# Designing an antibody against a Uma2 family endonuclease

A lone tryptophan, in a loop just past a strand, marks this site on the Uma2 family endonuclease from *Clostridium perfringens*. The binder is an antibody Fv, numbered sequentially along each chain. All structures and outcomes here are computed, and none is measured.

Target sequence: MGVPDAKIYTLDEYNKLRESSKDLYEFIDGEIIKLWSPSTMHQTVALNLGMELKKYFSKSKCKVMLAPYDVFLSKDDIKTDVVIPDISVMCDKSGFDDKRYKGVPTLIGV

Starting antibody: VH: EVQLVQSGAEVKKPGESLKISCKGSGYEFYIHFIGWVRQMPGKGLEWMGVINPYSSGTRYSPSFQGQVTISADKSISTAYLQWSSLKASDTAMYYCARIQRVRSGSSYYYEMDVWGKGTTVTVSS VL: QSVLTQPPSASGTPGQRVTISCSGSSSNSDGYTVYWYQQLPGTAPKLFIYRNNNRASGVPDRFSGSKSGTSASLAISGLRSEDEADYYCAATHNSDTVTVFGTGTKVTVL

Predicted starting complex, target first:
Amino acid sequence: MGVPDAKIYTLDEYNKLRESSKDLYEFIDGEIIKLWSPSTMHQTVALNLGMELKKYFSKSKCKVMLAPYDVFLSKDDIKTDVVIPDISVMCDKSGFDDKRYKGVPTLIGV
Amino acid sequence: EVQLVQSGAEVKKPGESLKISCKGSGYEFYIHFIGWVRQMPGKGLEWMGVINPYSSGTRYSPSFQGQVTISADKSISTAYLQWSSLKASDTAMYYCARIQRVRSGSSYYYEMDVWGKGTTVTVSS
Amino acid sequence: QSVLTQPPSASGTPGQRVTISCSGSSSNSDGYTVYWYQQLPGTAPKLFIYRNNNRASGVPDRFSGSKSGTSASLAISGLRSEDEADYYCAATHNSDTVTVFGTGTKVTVL
Repeated sequence: MGVPDAKIYTLDEYNKLRESSKDLYEFIDGEIIKLWSPSTMHQTVALNLGMELKKYFSKSKCKVMLAPYDVFLSKDDIKTDVVIPDISVMCDKSGFDDKRYKGVPTLIGV
Repeated sequence: EVQLVQSGAEVKKPGESLKISCKGSGYEFYIHFIGWVRQMPGKGLEWMGVINPYSSGTRYSPSFQGQVTISADKSISTAYLQWSSLKASDTAMYYCARIQRVRSGSSYYYEMDVWGKGTTVTVSS
Repeated sequence: QSVLTQPPSASGTPGQRVTISCSGSSSNSDGYTVYWYQQLPGTAPKLFIYRNNNRASGVPDRFSGSKSGTSASLAISGLRSEDEADYYCAATHNSDTVTVFGTGTKVTVL
């Protein structure tokens, strides 16, 4: 209601921002959204949950990742959202490259 | 360092036009909004409106709709507040402030985090 | 359409605790988030408390914010002469940029 017209950025504009900034940003539906720094409690909860998920998936081929770790949801070649989940689980390892995941994780937590 | 640098003090007469500026530096100007706030002498803070510098889209408080124009030139990282015909009652301090969209957990917020130092506008005969 | 009401003044001696209330029926309801600004004489407002109870960078830990039901408060424990200023609460709905400012409280250190 009291929000100006939505900004629609391109993925290229988002990538340039990520290269030039030390802050973390997500890219969702053409909007760029800054991530807030986690609190001590948030860090503790995320680590504990990550440990439990790691134990649960320890005998599987799934990988548990903690933030920051970019996930390119890759809905098509021209348009993708980029999220940075607090925790993610990937059981399809074909999405991994050196620095990111391309695809839909099995599980995410924010 | 994120800064909003506002134009200098203005002394004007009723009926004159005026355009004051707010230049952002130290951040990507186009990814954040700019809000304007009025403070009349000895009074509190009043929200006037906001601009998306990327699209030039604006929103105004009902009290200020039609009374001022908010605009931006993103090529020089600058937002503007403008009157076509000043009144004595426009005498006030005018602040710009950066508004950023942030996520914390599963919730989203618009936060007014950095303020300019203000521009004093005096309108008198 | 709501108005955020603050006491016009509050005072204390050095070391005392001062509390400033901020109340308004619709501004403190669900979906609204409270911010606090300090305005030293002749200067611009400065963000002190964001998202109800988080201290901004560089703000002493003697400042704290809280929100309960339809009211919010700012507390200054261990009052110091440098705390003499005007304090404004502000409320925004989580989904828009419109800000409702409180009426302001002048804090005097005796």

Each round mutates the working design, the best so far, and is judged against it.

## Round 1: light-chain T97I

Light-chain Thr97, in CDR-L3, hydrogen-bonds to target Gly2 through both backbone and side chain. What does isoleucine do here?

It is predicted to be severely damaging. No reliable bound structure emerges. Isoleucine keeps the branched shape but lacks the hydroxyl, which probably helps hold the target's N-terminus.

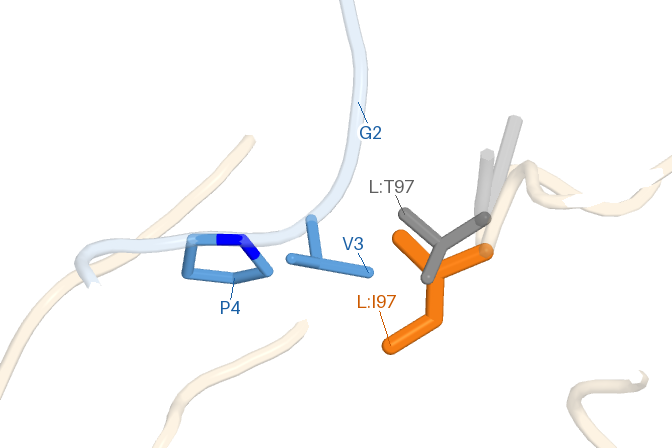
Light-chain T97I beside target Gly2, Val3 and Pro4, with the old side chain gray, the new one orange and target residues blue. Throughout, dashed lines are the polar contacts of just the one model drawn; the description keeps to bonds found in a majority of the models.

## Round 2: heavy-chain R103Y

Heavy-chain Arg103, in CDR-H3, forms a salt bridge with target Glu26, rests against Leu35 and pairs its backbone with Lys34 and Trp36. How does tyrosine compare?

The variant is predicted to bind far worse, and its placement is uncertain. A neutral ring cannot replace the salt bridge, a likely cause.

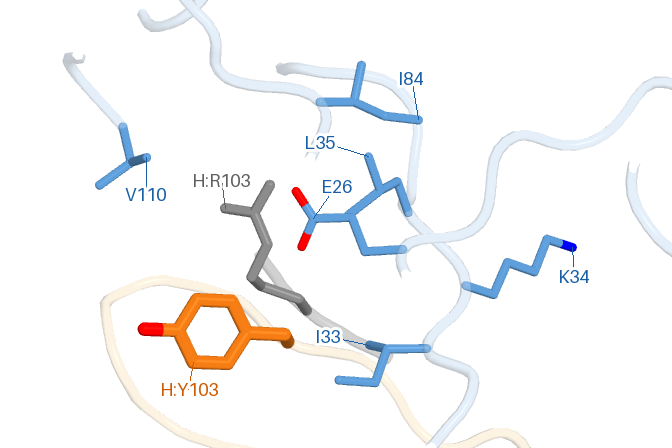
Heavy-chain R103Y with target Glu26, Lys34 and Leu35.

## Round 3: heavy-chain Y30W

Heavy-chain Tyr30, in CDR-H1, lies against target Tyr9 and hydrogen-bonds to it through the backbone. What follows from a larger ring?

Tryptophan is predicted to be advantageous. It keeps those contacts and reaches target Glu13, Leu17 and Ile32, plausibly covering more of a largely nonpolar patch. Nearby contacts also shift, with heavy-chain Ser55 gaining a hydrogen bond to target Asp5. Y30W enters the working design.

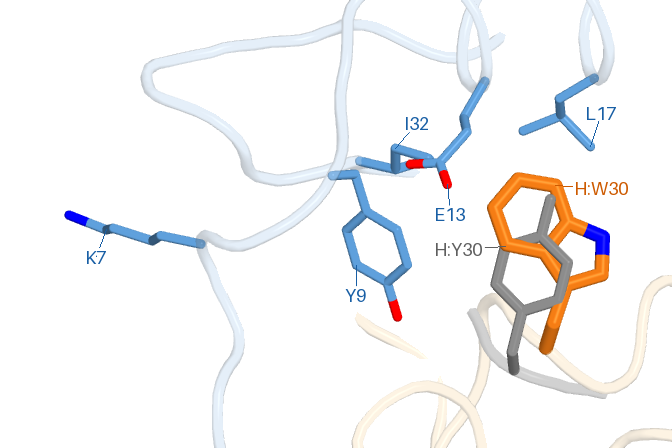
Heavy-chain Y30W with target Tyr9, Glu13, Leu17 and Ile32.

## Round 4: heavy-chain Q100H

Heavy-chain Gln100, in CDR-H3, only grazes target Lys34. What happens with histidine?

A large loss is predicted, with no dependable model of the complex. So faint a contact does not explain this; glutamine may support the loop's shape.

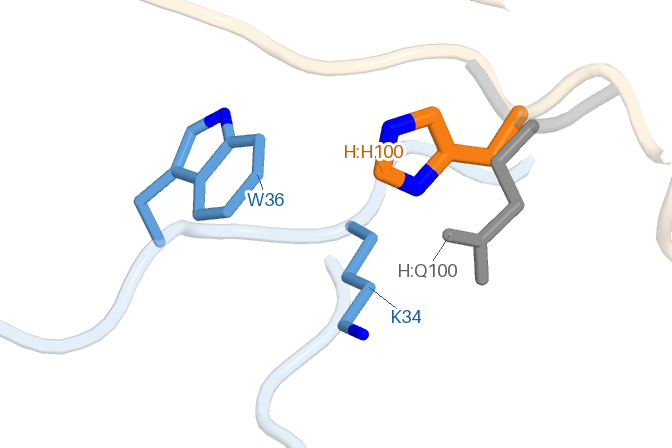
Heavy-chain Q100H near target Lys34 and Trp36.

## Round 5: heavy-chain S55R

Heavy-chain Ser55, in CDR-H2, touches and hydrogen-bonds to target Asp5. How does arginine fare beside this acid?

It is predicted to be tolerated, with little change. Arginine forms no salt bridge and instead lies against target Ile8, perhaps offsetting the lost hydrogen bond. Serine stays.

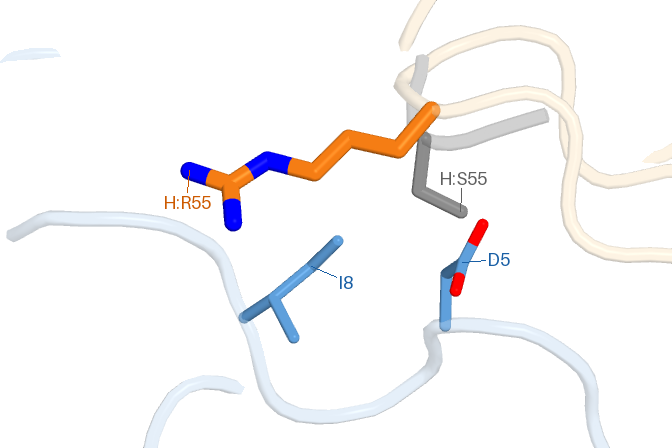
Heavy-chain S55R with target Asp5 and Ile8.

## Round 6: heavy-chain Y110W

Heavy-chain Tyr110, in CDR-H3, contacts target Val3 and hydrogen-bonds to Glu31. What does tryptophan change?

Predicted binding stays about level. The new ring keeps Val3 and adds Ala6 but gives up the bond to Glu31, apparently an even trade. Tyrosine is retained.

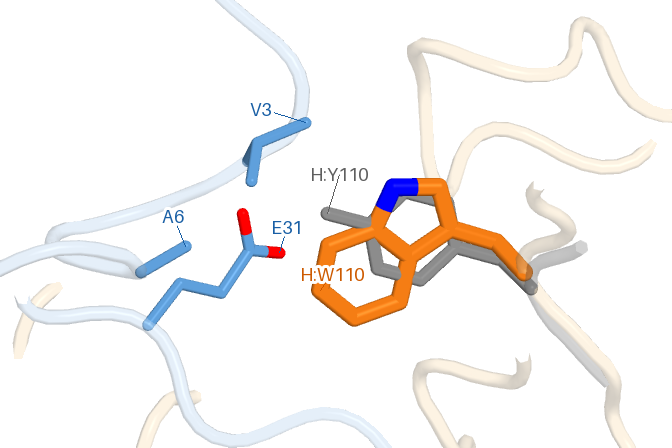
Heavy-chain Y110W with target Val3, Ala6 and Glu31.

## Round 7: heavy-chain I31L

Heavy-chain Ile31, in CDR-H1, nestles against target Leu17 and Tyr25. What is the effect of its isomer, leucine?

The mutation is expected to hurt badly, and the antibody cannot be placed reliably. The residues are similarly hydrophobic, so this spot probably selects for shape, including where the side chain branches.

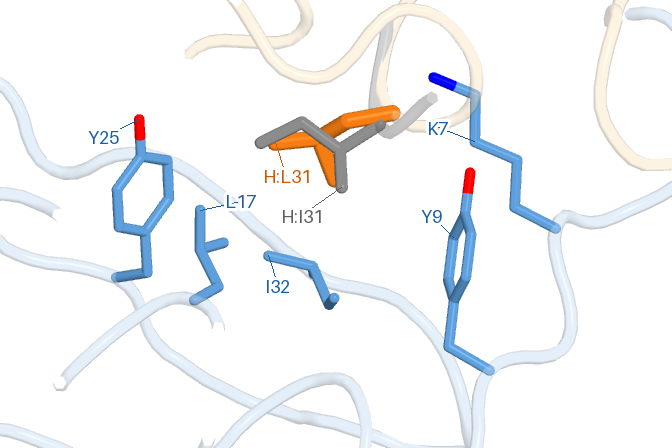
Heavy-chain I31L with target Leu17, Tyr25 and Ile32.

## Round 8: heavy-chain N52R

Heavy-chain Asn52, in CDR-H2, touches target Pro4 and hydrogen-bonds to the backbone of Pro4 and Asp5. What comes of a long, charged replacement?

This is a predicted gain. Arginine keeps the Pro4 hydrogen bond, lies along target Ile8 and Tyr9, hydrogen-bonds to Tyr9 and forms a salt bridge with Glu31. Heavy-chain Arg101 and Tyr110 lose their links to Glu31, so the benefit may lie in engaging that acid and the N-terminal loop together. N52R is carried forward.

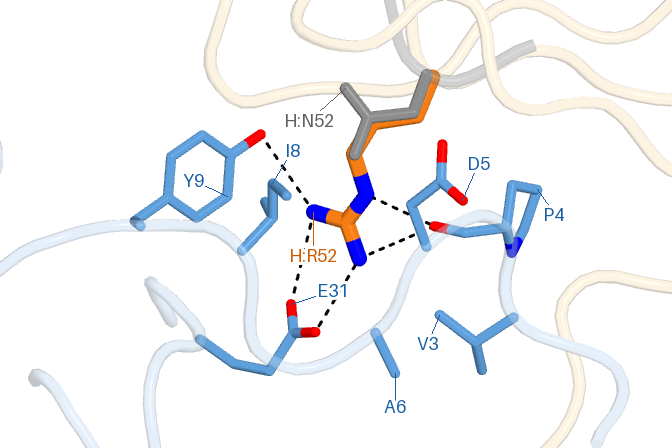
Heavy-chain N52R with target Pro4, Ile8, Tyr9 and Glu31.

## Round 9: heavy-chain I31F + R52P + Y108R

Heavy-chain Ile31 contacts target Leu17, Tyr25 and Ile32, while heavy-chain Arg52 links Pro4, Ile8, Tyr9 and Glu31. Heavy-chain Tyr108, in CDR-H3, rests on target Ile28 and Ile33. What if all three change?

The combination is predicted to be highly damaging and yields no trustworthy complex. Phenylalanine may crowd its spot, proline removes a salt bridge, and arginine brings charge to a nonpolar surface. Their shares cannot be separated.

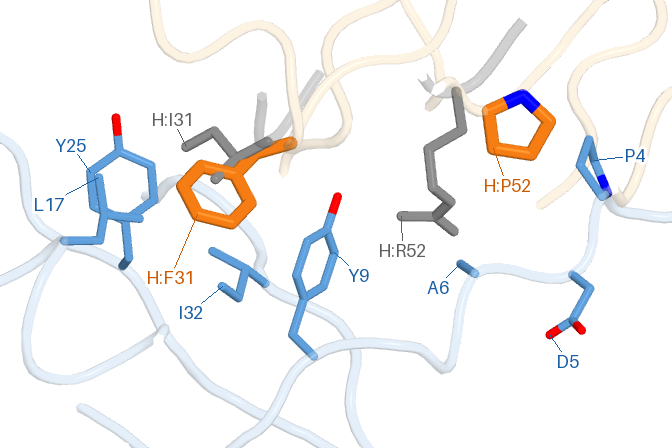
Heavy-chain R52P and I31F with target Pro4, Tyr9, Leu17 and Tyr25.

## Round 10: heavy-chain R103L

Alongside its Glu26 salt bridge, Leu35 contact and backbone pairing, heavy-chain Arg103 now hydrogen-bonds to the backbone of target Ile84. How does leucine do?

Predicted binding falls sharply, and no arrangement is convincing. Leucine might suit Leu35, but it offers no polar group to Glu26 or Ile84.

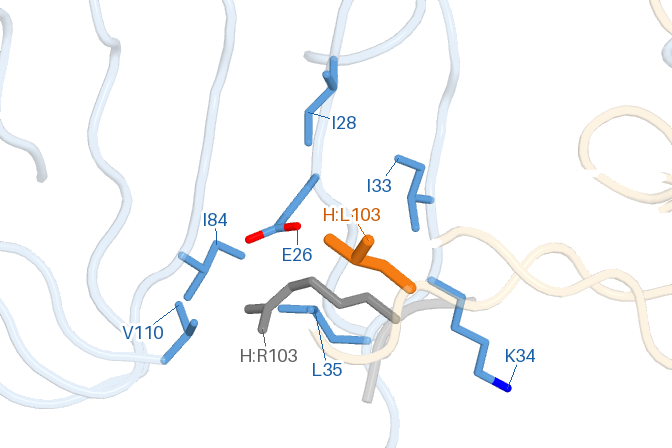
Heavy-chain R103L, laid onto the earlier design's pose, with target Glu26, Leu35 and Ile84.

## Round 11: heavy-chain S55T + R101N + S107R

Heavy-chain Ser55 touches target Asp5 and Ile8 and hydrogen-bonds to Asp5. In CDR-H3, heavy-chain Arg101 contacts target Ile33 and pairs backbones with Lys34, while heavy-chain Ser107 has no stable partner. What do these mutations do together?

They are predicted to be tolerated, without clear benefit. Threonine and asparagine reproduce the old contacts, and the new arginine finds no lasting ones. Heavy-chain position 101 seems not to need its charge now that Arg52 engages target Glu31. None is kept.

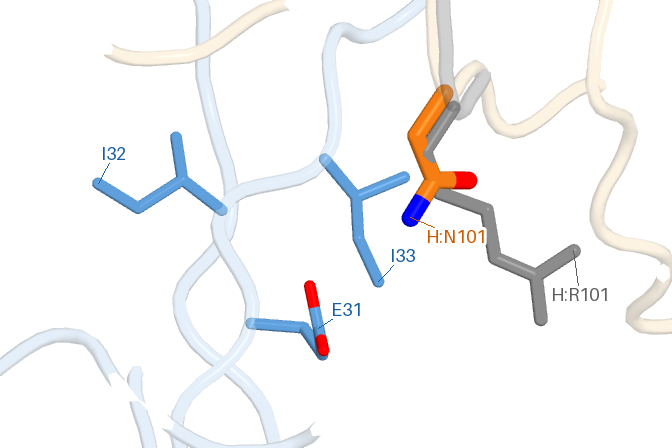
Heavy-chain R101N with target Glu31, Ile32 and Ile33.

## Round 12: heavy-chain Q100W + S104I + G105I

In CDR-H3, heavy-chain Gln100, Ser104 and Gly105 merely brush target Lys34, Trp36 and Val110, respectively. What does added bulk do?

The design is predicted to bind much worse. Heavy-chain Trp100 meets target Lys34 and Trp36, and heavy-chain Ile104 also meets Trp36, while Ile105 has no consistent contact. Heavy-chain Arg101 regains its Glu31 salt bridge but loses its backbone bond to Lys34. The loop may be distorted, though no single mutation can be blamed.

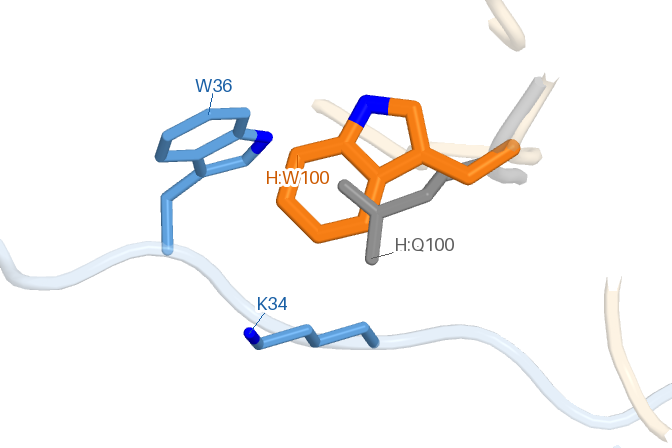
Heavy-chain Q100W with target Lys34 and Trp36.

## Round 13: heavy-chain S104A

Heavy-chain Ser104 sits at the fringe of target Trp36. Does its hydroxyl matter?

Alanine is expected to make little difference. It skims Trp36 just as lightly, suggesting that the hydroxyl contributes little. The working design keeps serine.

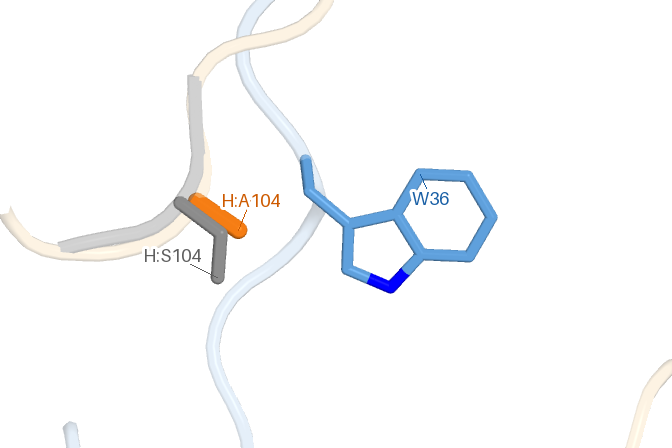
Heavy-chain S104A beside target Trp36.

## Round 14: heavy-chain G105I

Heavy-chain Gly105 makes glancing contact with target Val110. What does isoleucine do there on its own?

It is expected to hurt. Isoleucine only grazes target His42 and Val110. Elsewhere, contacts form with Lys34 and Trp36, but light-chain Thr97 loses its backbone-to-backbone bond with target Gly2. A branched residue may restrict a turn that glycine makes easily.

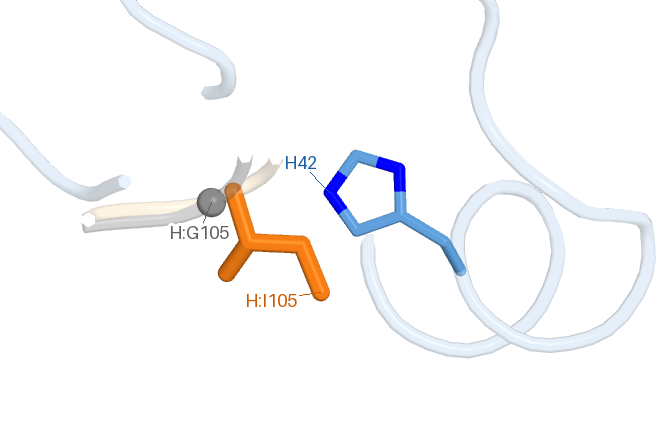
Heavy-chain G105I near target His42.

## Round 15: heavy-chain R103I

Heavy-chain Arg103 still engages target Glu26, Lys34, Leu35, Trp36 and Ile84. How does isoleucine, common in strands, fare?

The result is a large predicted loss, with the binding mode unresolved. Like tyrosine and leucine, isoleucine lacks the long, positively charged side chain that this position appears to need.

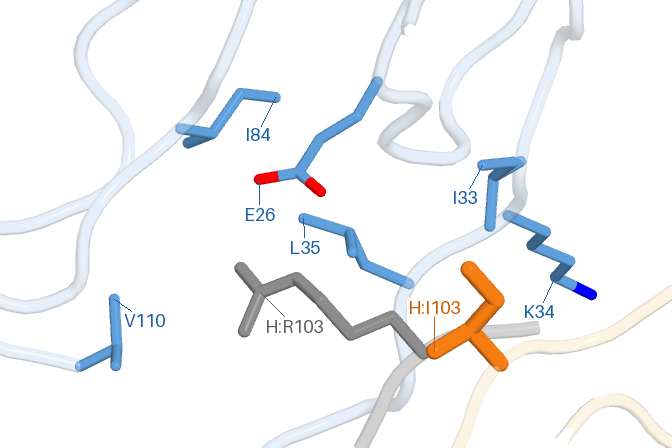
Heavy-chain R103I with target Glu26, Leu35 and Ile84.

## Round 16: heavy-chain R101N + V102I + E111D

In CDR-H3, heavy-chain Arg101 touches target Ile33 and pairs backbones with Lys34. Heavy-chain Val102 lightly brushes Ile33 and Lys34, and heavy-chain Glu111 has no persistent target contact. What is the joint effect?

The set is expected to help. Heavy-chain Asn101 preserves the old contacts, Ile102 settles against target Lys34 and Trp36, and Asp111 just reaches Trp36. Heavy-chain Ser104 also closes on that ring. Fuller packing around Trp36 is a plausible reason, but no mutation is tested alone. All three join the working design.

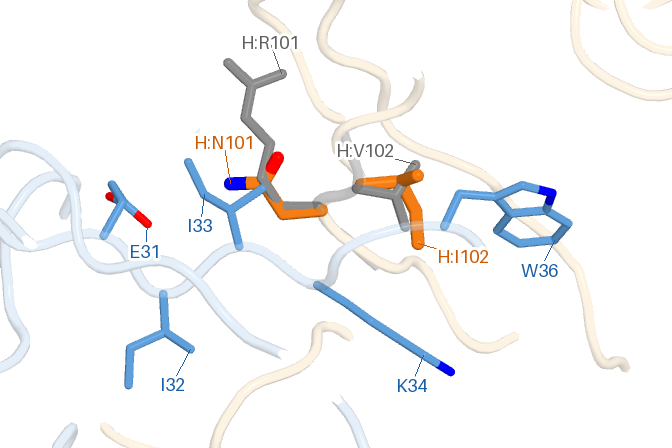
Heavy-chain R101N and V102I with target Ile33, Lys34 and Trp36.

## The resulting design

The best design carries heavy-chain Y30W + N52R + R101N + V102I + E111D. It is predicted to bind far better than the starting antibody, and its interface is modelled with confidence.

Final antibody: VH: EVQLVQSGAEVKKPGESLKISCKGSGYEFWIHFIGWVRQMPGKGLEWMGVIRPYSSGTRYSPSFQGQVTISADKSISTAYLQWSSLKASDTAMYYCARIQNIRSGSSYYYDMDVWGKGTTVTVSS VL: QSVLTQPPSASGTPGQRVTISCSGSSSNSDGYTVYWYQQLPGTAPKLFIYRNNNRASGVPDRFSGSKSGTSASLAISGLRSEDEADYYCAATHNSDTVTVFGTGTKVTVL

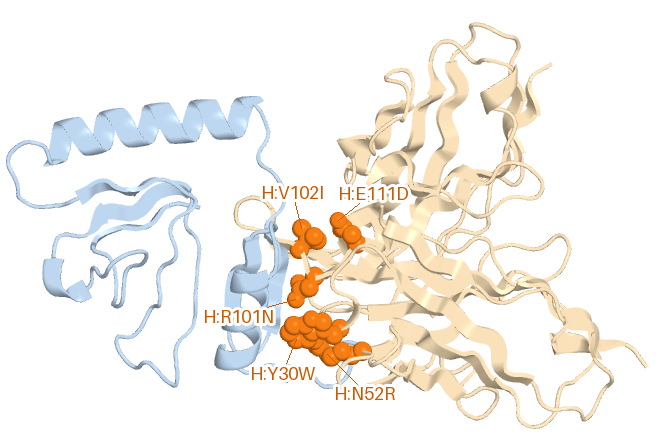
The whole final complex, with the target pale blue, the antibody pale orange and side chains that differ from the start as orange spheres.

## What this target wants

The predictions favor backbone pairing with target Lys34 and Trp36, anchored by heavy-chain Arg103 reaching Glu26. They favor another arginine at heavy-chain 52, linking Glu31 to the N-terminal loop, and a hydroxyl at light-chain 97 for target Gly2.

The patch around target Tyr9, Leu17, Tyr25 and Ile32 suits a large aromatic at heavy-chain 30 and isoleucine at 31. Close packing around target Trp36, as with heavy-chain Ile102, also looks favorable, though that evidence comes from combined mutations. Heavy-chain positions 55, 101, 104, 107 and 110 allow some variation.

The predictions argue against uncharged replacements for heavy-chain Arg103, reshaping Ile31, replacing Gln100 with a ring or putting a branched residue at Gly105, and against removing the hydroxyl of light-chain Thr97. Extra bulk looks unhelpful where it disturbs the backbone pairing.